The target is the U6 snRNA-associated Sm-like protein LSm3.

Target sequence: MAELRTIQLPIDLIKLALDEPVLVKLRGNRILKGKLHAYDEHLNMILGNVTESITSVSEDSSLTETKRNVDMLFVRGDGVILVSPSVAP

Starting nanobody, numbered sequentially along the chain: QVQLQESGGGLVQAGGSLRLSCAASGNIDNIVVMGWYRQAPGKEREFVAGIFLTIPFYADSVKGRFTISRDNAKNTVYLQMNSLKPEDTAVYYCAAIEGSYYMDYWGQGTQVTVSS

Modelled complex:
Amino acid sequence: MAELRTIQLPIDLIKLALDEPVLVKLRGNRILKGKLHAYDEHLNMILGNVTESITSVSEDSSLTETKRNVDMLFVRGDGVILVSPSVAP
Amino acid sequence: QVQLQESGGGLVQAGGSLRLSCAASGNIDNIVVMGWYRQAPGKEREFVAGIFLTIPFYADSVKGRFTISRDNAKNTVYLQMNSLKPEDTAVYYCAAIEGSYYMDYWGQGTQVTVSS
Repeated sequence: MAELRTIQLPIDLIKLALDEPVLVKLRGNRILKGKLHAYDEHLNMILGNVTESITSVSEDSSLTETKRNVDMLFVRGDGVILVSPSVAP
Repeated sequence: QVQLQESGGGLVQAGGSLRLSCAASGNIDNIVVMGWYRQAPGKEREFVAGIFLTIPFYADSVKGRFTISRDNAKNTVYLQMNSLKPEDTAVYYCAAIEGSYYMDYWGQGTQVTVSS
């Protein structure tokens, strides 16, 4: 929860993530991890080497995660909930 | 339907230059990225360069040597390849992304051969 409030980056901070790993949360419980190739002022983004994860909650409260890999992905800005630098300790 | 046609490949000596062209035709209004991939014999296809709107981006292996540009009037992207090395030898493919992230288009490829 706190990450959502602390991750609404100004445009200048997104610029620092160019060519770096980022995490992008989209509507539909969809998370993208990939390299930020480019973005515009509407948060349309081009990501490379992307892992897409979709999490669903069943009626019995169990979690189901579906993952896929995509080499290059165009992300529409109108679906973006947050963008975060991806820290790899 | 989008059609991509590459041209400009050929044989060149190491240190030389080539300029590739990719003309897009058909229903092109929703193309958001155009770019280049390459595939050397026995290797996987790899990303080379792309352009999103006016913003170019590159693979690390070609930064500083290759430049991508676009002529919107001709719906054509160019790849200027300078300081070519034998390891740049590959079939170069033009590629495009339309609309949302679920669609790709590919050209037929153009051979680039860099001799030492």

All complexes described here were modeled, and every binding outcome is a prediction rather than a measurement.

## Step 1: Phe57→Val

In the nanobody's CDR2 loop, Phe57 packed against the target's His37, Ile46 and Met72. With valine there, predicted affinity fell sharply, and the starting design remained the incumbent. No reliable binding pose emerged, probably because valine was too short to span those three side chains.

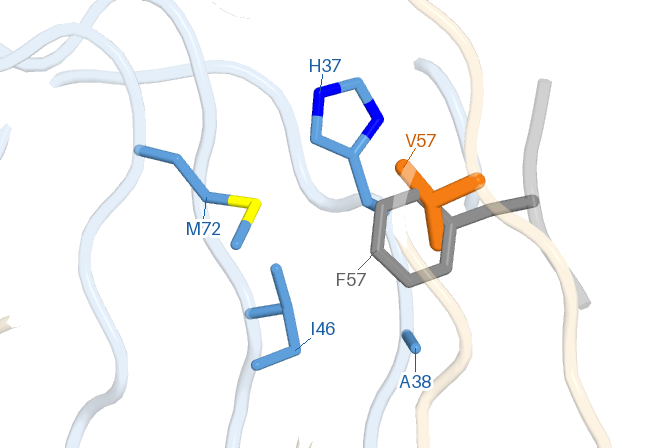
Phe57→Val beside target His37, Ile46 and Met72, with the old side chain gray, the new one orange and target residues blue. These views use one predicted model apiece and draw its polar contacts as dashes; the text counts only contacts that most of the models share.

## Step 2: Ile28→Thr/Tyr102→Glu

Ile28 in CDR1 had no stable target contact, while Tyr102 in CDR3 grazed the target's Arg68. The pair ranked higher and became the incumbent. Thr28 made no lasting contact either, but Glu102 formed a salt bridge with Arg68. That charge pairing was the likelier cause, though neither swap was tested alone.

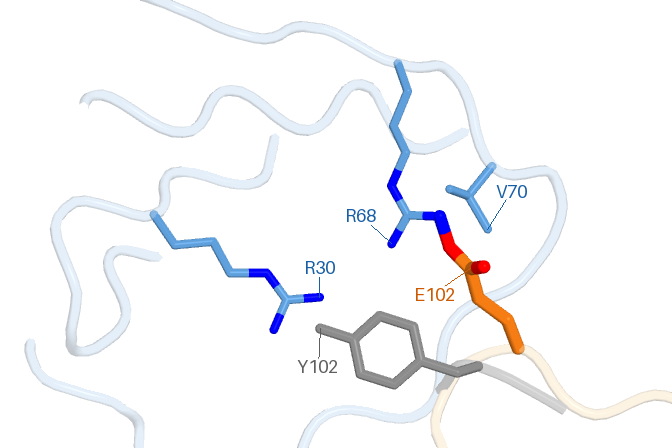
Tyr102→Glu with target Arg30, Arg68 and Val70.

## Step 3: Val33→Ile/Phe52→Asn/Phe57→Glu

Val33 in CDR1 rested on the target's Ile46. Phe52 in CDR2 covered target Ala38, Tyr39, Asp40, Ile46 and Phe74, and Phe57 lay against His37, Ile46 and Met72. Predicted affinity was far lower, and the swaps were dropped. The model could not place this variant confidently; trading two aromatic rings for polar groups probably stripped away much of the hydrophobic packing.

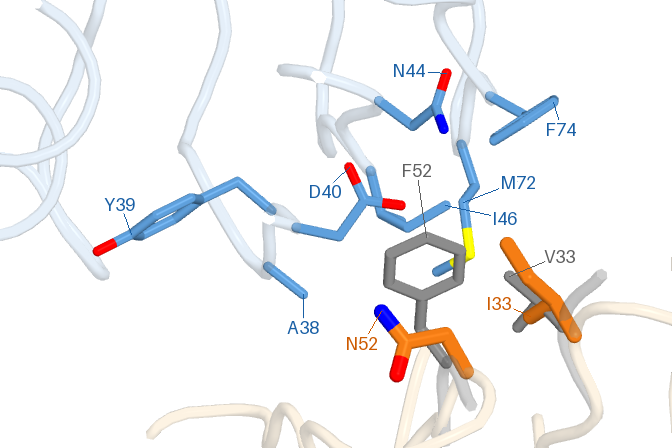
Phe52→Asn and Val33→Ile, overlaid on the earlier pose, near target Ala38, Tyr39, Ile46 and Phe74.

## Step 4: Phe57→Leu/Gly99→Asp

Phe57 sat on the target's His37, Ile46 and Met72, whereas Gly99 in CDR3 had no consistent partner. The predicted effect was strongly negative, leaving the incumbent in place. There was no dependable pose to inspect, but step 1 made the missing ring the main suspect.

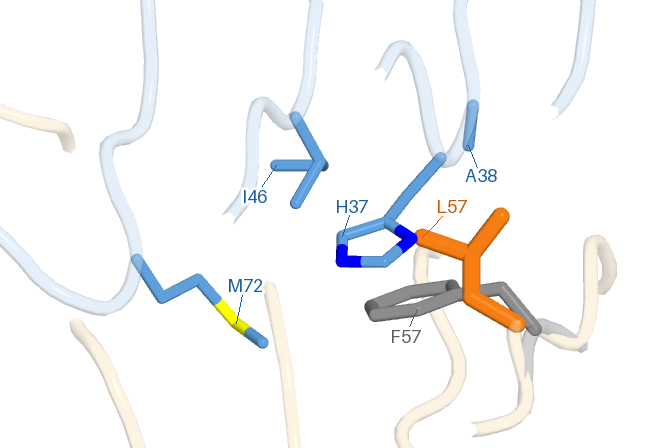
Phe57→Leu, overlaid on the earlier pose, with target His37, Ile46 and Met72.

## Step 5: Tyr101→Asp

Tyr101 in CDR3 leaned on the target's Leu73 and Phe74. Predicted affinity was essentially unchanged, so tyrosine stayed. Asp101 still touched Leu73, and its backbone hydrogen-bonded to that of Phe74, perhaps making up for the lost ring.

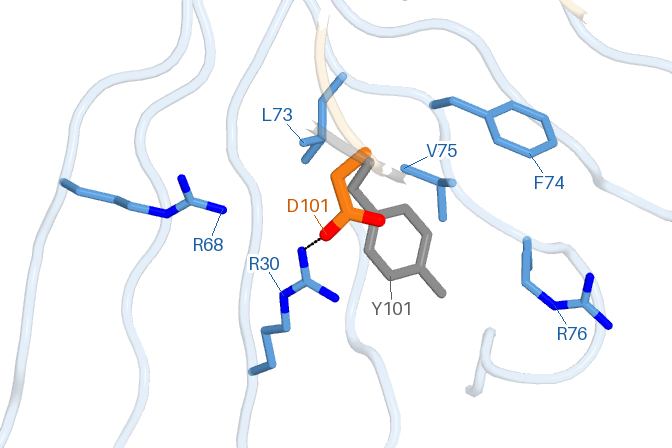
Tyr101→Asp near target Leu73, Phe74 and Arg76.

## Step 6: Leu53→Arg/Gly99→Asp/Tyr101→His

Leu53 in CDR2 only brushed the target's Asp40, Gly99 had no regular contact, and Tyr101 packed on target Leu73 and Phe74. Predicted affinity rose, and all three swaps were carried forward.

Arg53 formed a salt bridge with Asp40, Asp99 lay against Phe74, and His101 kept the Leu73 contact. Elsewhere, the binder's Arg45 paired with target Asp71, while its Tyr37 lost a hydrogen bond to that residue. The Glu102 salt bridge also disappeared, as did a close approach between the like charges of binder Lys63 and target Lys35. Arg53's new charge pairing plausibly helped, but no single swap could be credited.

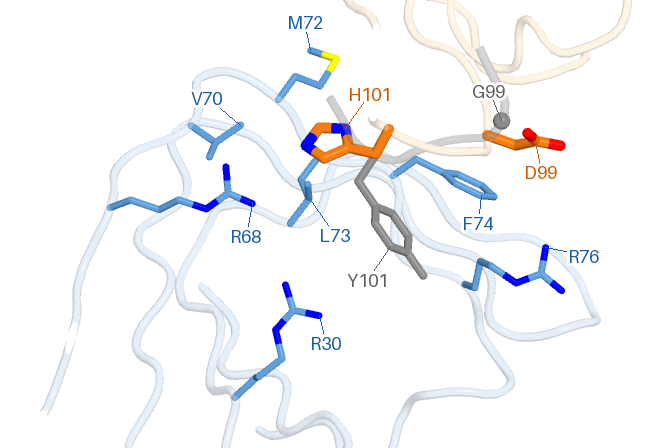
Tyr101→His and Gly99→Asp near target Met72, Leu73 and Phe74.

## Step 7: Val32→Ile/His101→Leu

Val32 in CDR1 touched the target's Phe74, and His101 touched its Leu73. This variant ranked lower than the incumbent and was set aside. Ile32 still reached Phe74, but Leu101 had no stable contact, suggesting that the cost arose at position 101.

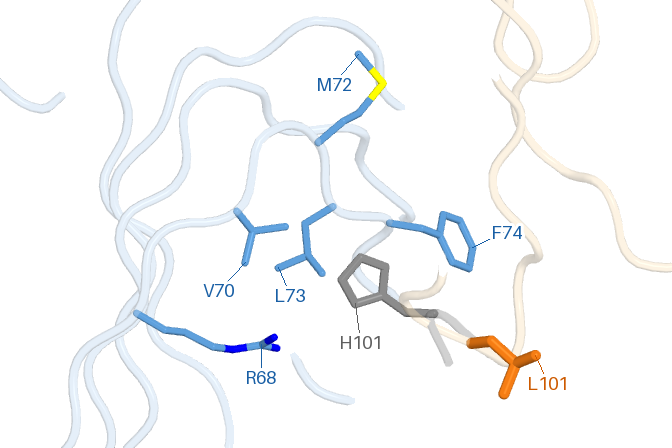
His101→Leu near target Met72, Leu73 and Phe74.

## Step 8: Val32→Leu/Phe57→Thr

Val32 packed on the target's Phe74, while Phe57 now reached Ala38 as well as His37, Ile46 and Met72. Predicted affinity fell steeply, and neither swap was kept. The binding pose became uncertain. Threonine, about the size of valine and more polar, probably left the same gap.

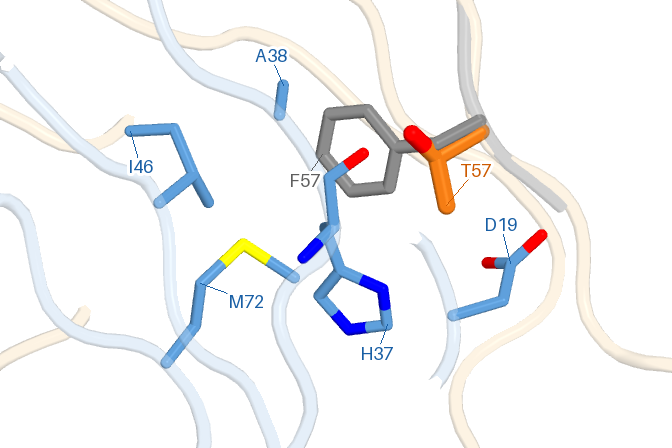
Phe57→Thr, overlaid on the earlier pose, with target His37, Ala38, Ile46 and Met72.

## Step 9: Ile55→Leu/Phe57→Glu/Glu98→Gly

Ile55 in CDR2 skimmed the target's Ala38 and Tyr39, Phe57 filled its usual site around target Ile46, and Glu98 in CDR3 grazed Phe74. The trio ranked far lower and was discarded. No convincing complex formed in the model, most likely because a carboxylate suited the largely nonpolar site of Phe57 poorly.

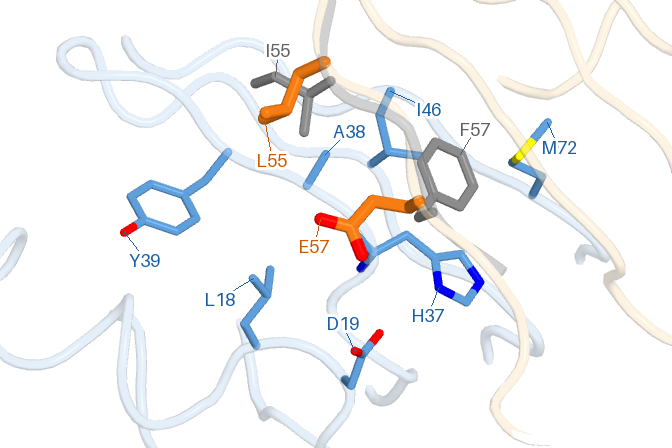
Phe57→Glu and Ile55→Leu near target His37, Ala38, Tyr39 and Ile46.

## Step 10: Val32→Ile

Val32, resting on the target's Phe74, was now changed alone. The predicted effect was neutral, and valine was retained. Isoleucine made the same contact, so its extra carbon apparently added little. This also pointed to His101→Leu as the source of the decline in step 7.

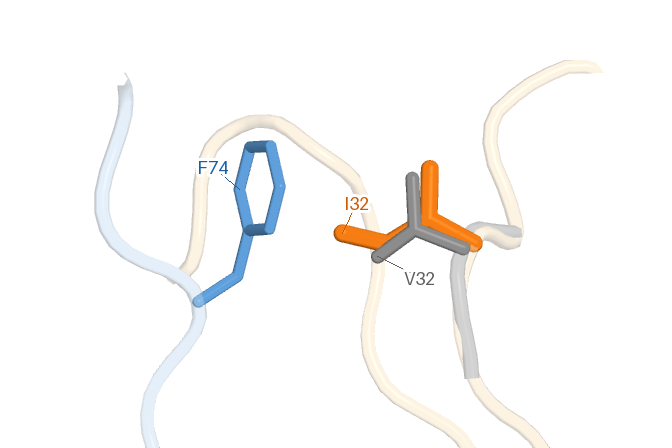
Val32→Ile beside target Phe74.

## Step 11: Asp99→Thr

Asp99 lay against the target's Phe74. Predicted affinity held about level with threonine, and the incumbent stood. Thr99 also packed on Phe74, suggesting that this contact did not need a negative charge.

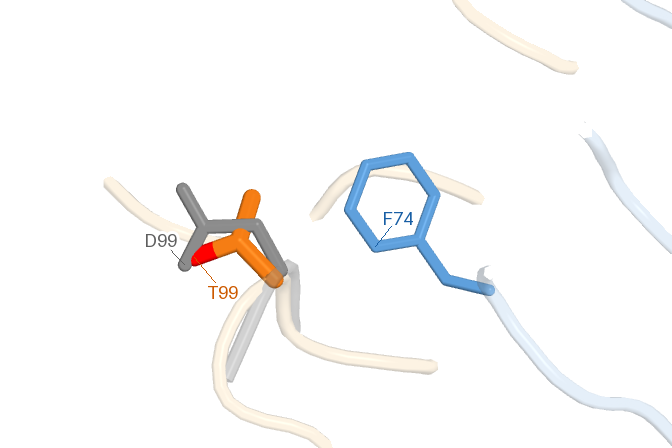
Asp99→Thr beside target Phe74.

## Step 12: Phe52→Thr/Ile97→Val

Phe52 spread across the target's Ala38, Tyr39, Asp40, Ile46 and Phe74, and Ile97 in CDR3 touched its Met72. The predicted effect was heavily negative, so both residues stayed as they were. The variant had no trustworthy pose. Both side chains had shrunk, though losing the broad ring probably mattered more than trimming one carbon.

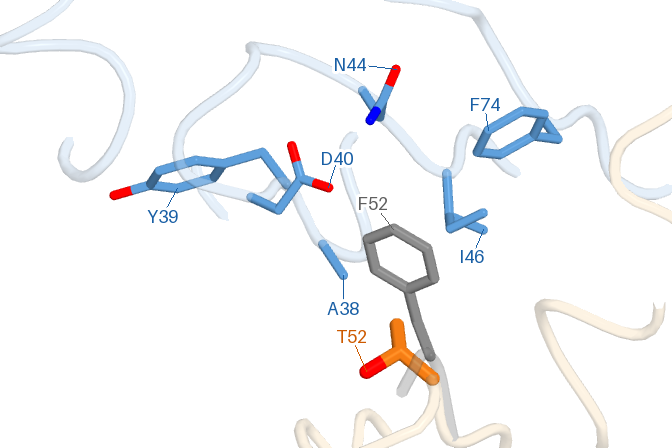
Phe52→Thr, overlaid on the earlier pose, with target Ala38, Tyr39, Asp40, Ile46 and Phe74.

## Step 13: Phe52→His/Phe57→Tyr/His101→Tyr

The two phenylalanines flanked the target's Ala38 and Ile46, while His101 contacted its Leu73. Predicted affinity was much lower, and the incumbent survived. Although all three positions remained aromatic, the model found no credible pose. Tyrosine had worked at 101 earlier, so the likelier trouble was the smaller, polar ring at 52, the added hydroxyl at 57, or both.

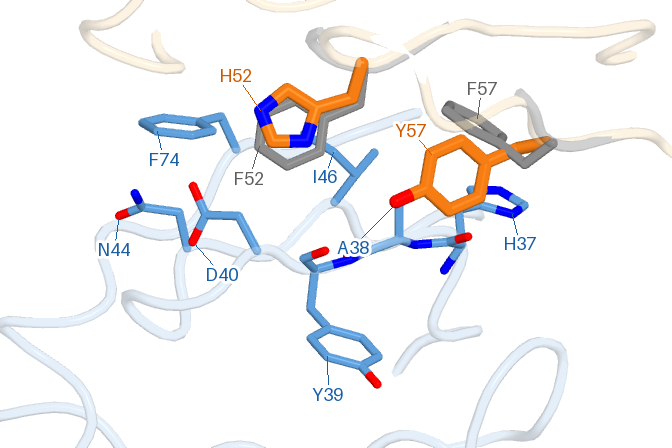
Phe57→Tyr and Phe52→His, overlaid on the earlier pose, near target His37, Ala38, Ile46 and Phe74.

## Step 14: Phe57→Leu

This time leucine alone replaced Phe57, which packed on the target's His37, Ala38, Ile46 and Met72. The variant ranked far below the incumbent and was rejected. Its pose was again unresolved. Hydrophobicity alone was apparently insufficient: the site seemed to need the reach and flat face of a phenyl ring.

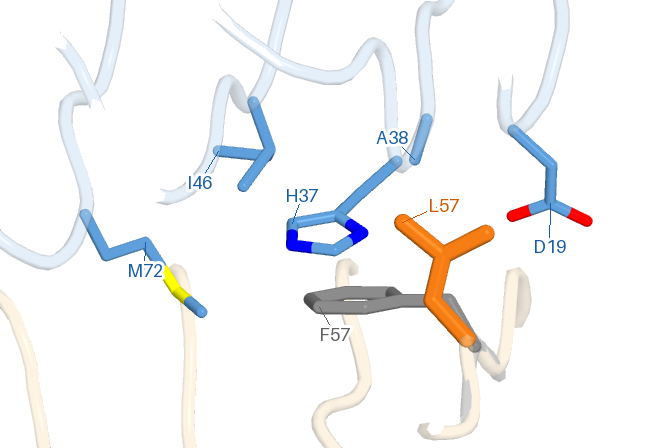
Phe57→Leu, overlaid on the earlier pose, beside target His37, Ala38, Ile46 and Met72.

## Step 15: Glu98→Lys

Glu98 made only glancing contact with the target's Phe74. Reversing its charge raised predicted affinity, giving a new incumbent. Lys98 had no persistent target contact, so direct interactions did not explain the gain.

The surroundings shifted, however. On the binder, Ile97 moved from target Met72 to Phe74, Tyr37 regained its hydrogen bond to Asp71, and Arg45 lost its salt bridge there. Binder Phe47 left target His37, and Lys63 again approached target Lys35.

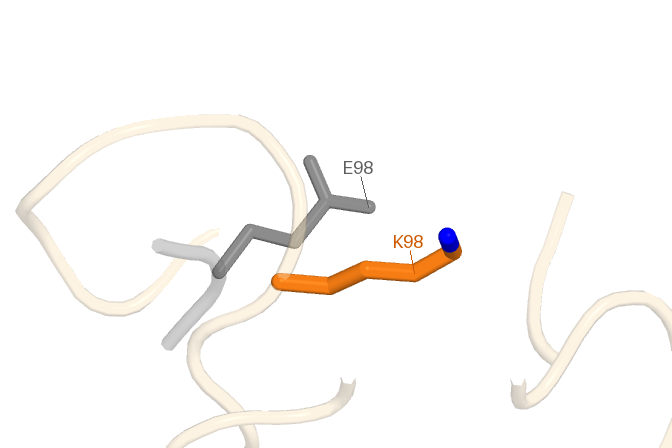
Glu98→Lys, with no target residue close enough to be drawn.

## Step 16: Phe52→Gln/Ile97→Pro

Phe52 covered the target's Ala38, Tyr39, Asp40, Ile46 and Phe74, and Ile97 shared the Phe74 contact. Predicted affinity fell a long way, and the swaps were not adopted. No well-defined pose remained. Glutamine probably could not replace the ring's packing, and proline may also have distorted CDR3.

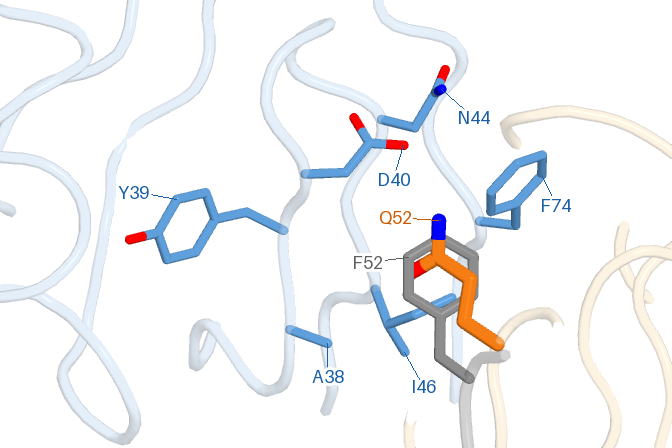
Phe52→Gln, overlaid on the earlier pose, with target Ala38, Tyr39, Asp40, Ile46 and Phe74.

## What LSm3 wants from a binder

The best design was the incumbent from step 15, carrying Ile28→Thr/Leu53→Arg/Glu98→Lys/Gly99→Asp/Tyr101→His/Tyr102→Glu. It ranked far higher than the start, with a confidently modeled interface.

Final sequence: QVQLQESGGGLVQAGGSLRLSCAASGNTDNIVVMGWYRQAPGKEREFVAGIFRTIPFYADSVKGRFTISRDNAKNTVYLQMNSLKPEDTAVYYCAAIKDSHEMDYWGQGTQVTVSS

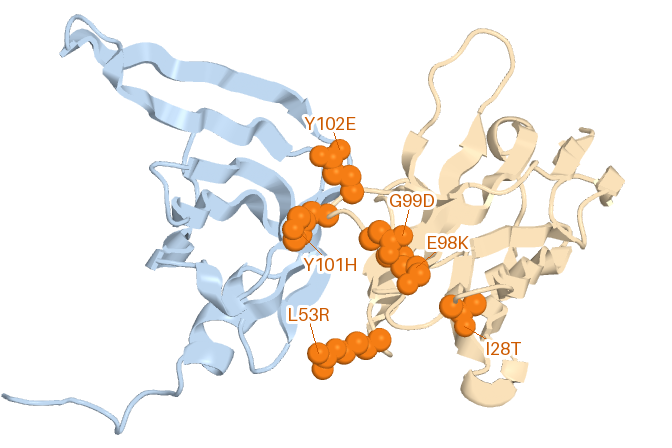
The final complex, with the target pale blue, the binder pale orange and side chains that differ from the start as orange spheres.

The predictions favored a hydrophobic center on the target's strands, with binder Phe57 over His37, Ile46 and Met72, and Phe52 over Ala38, Tyr39, Asp40, Ile46 and Phe74. Aliphatic residues at binder positions 32, 33, 55 and 97 completed that packing, with framework Phe47 on target Met72.

Around this center, the favored design matched charges: binder Arg53 with target Asp40, Glu102 (its bridge restored) with Arg68, Asp60 with Lys35, and Lys63 with Asp19. Binder Tyr37 hydrogen-bonded to target Asp71, and His101 to the backbone of Phe74. Lysine was preferred to glutamate at 98, for unclear reasons.

There was some latitude in the binder, with valine or isoleucine at 32, aspartate or threonine at 99, and tyrosine, aspartate or histidine at 101, where leucine looked unfavorable. Above all, the predictions argued against replacing either central phenylalanine. The evidence was direct for Phe57, while Phe52 was only ever changed alongside other residues.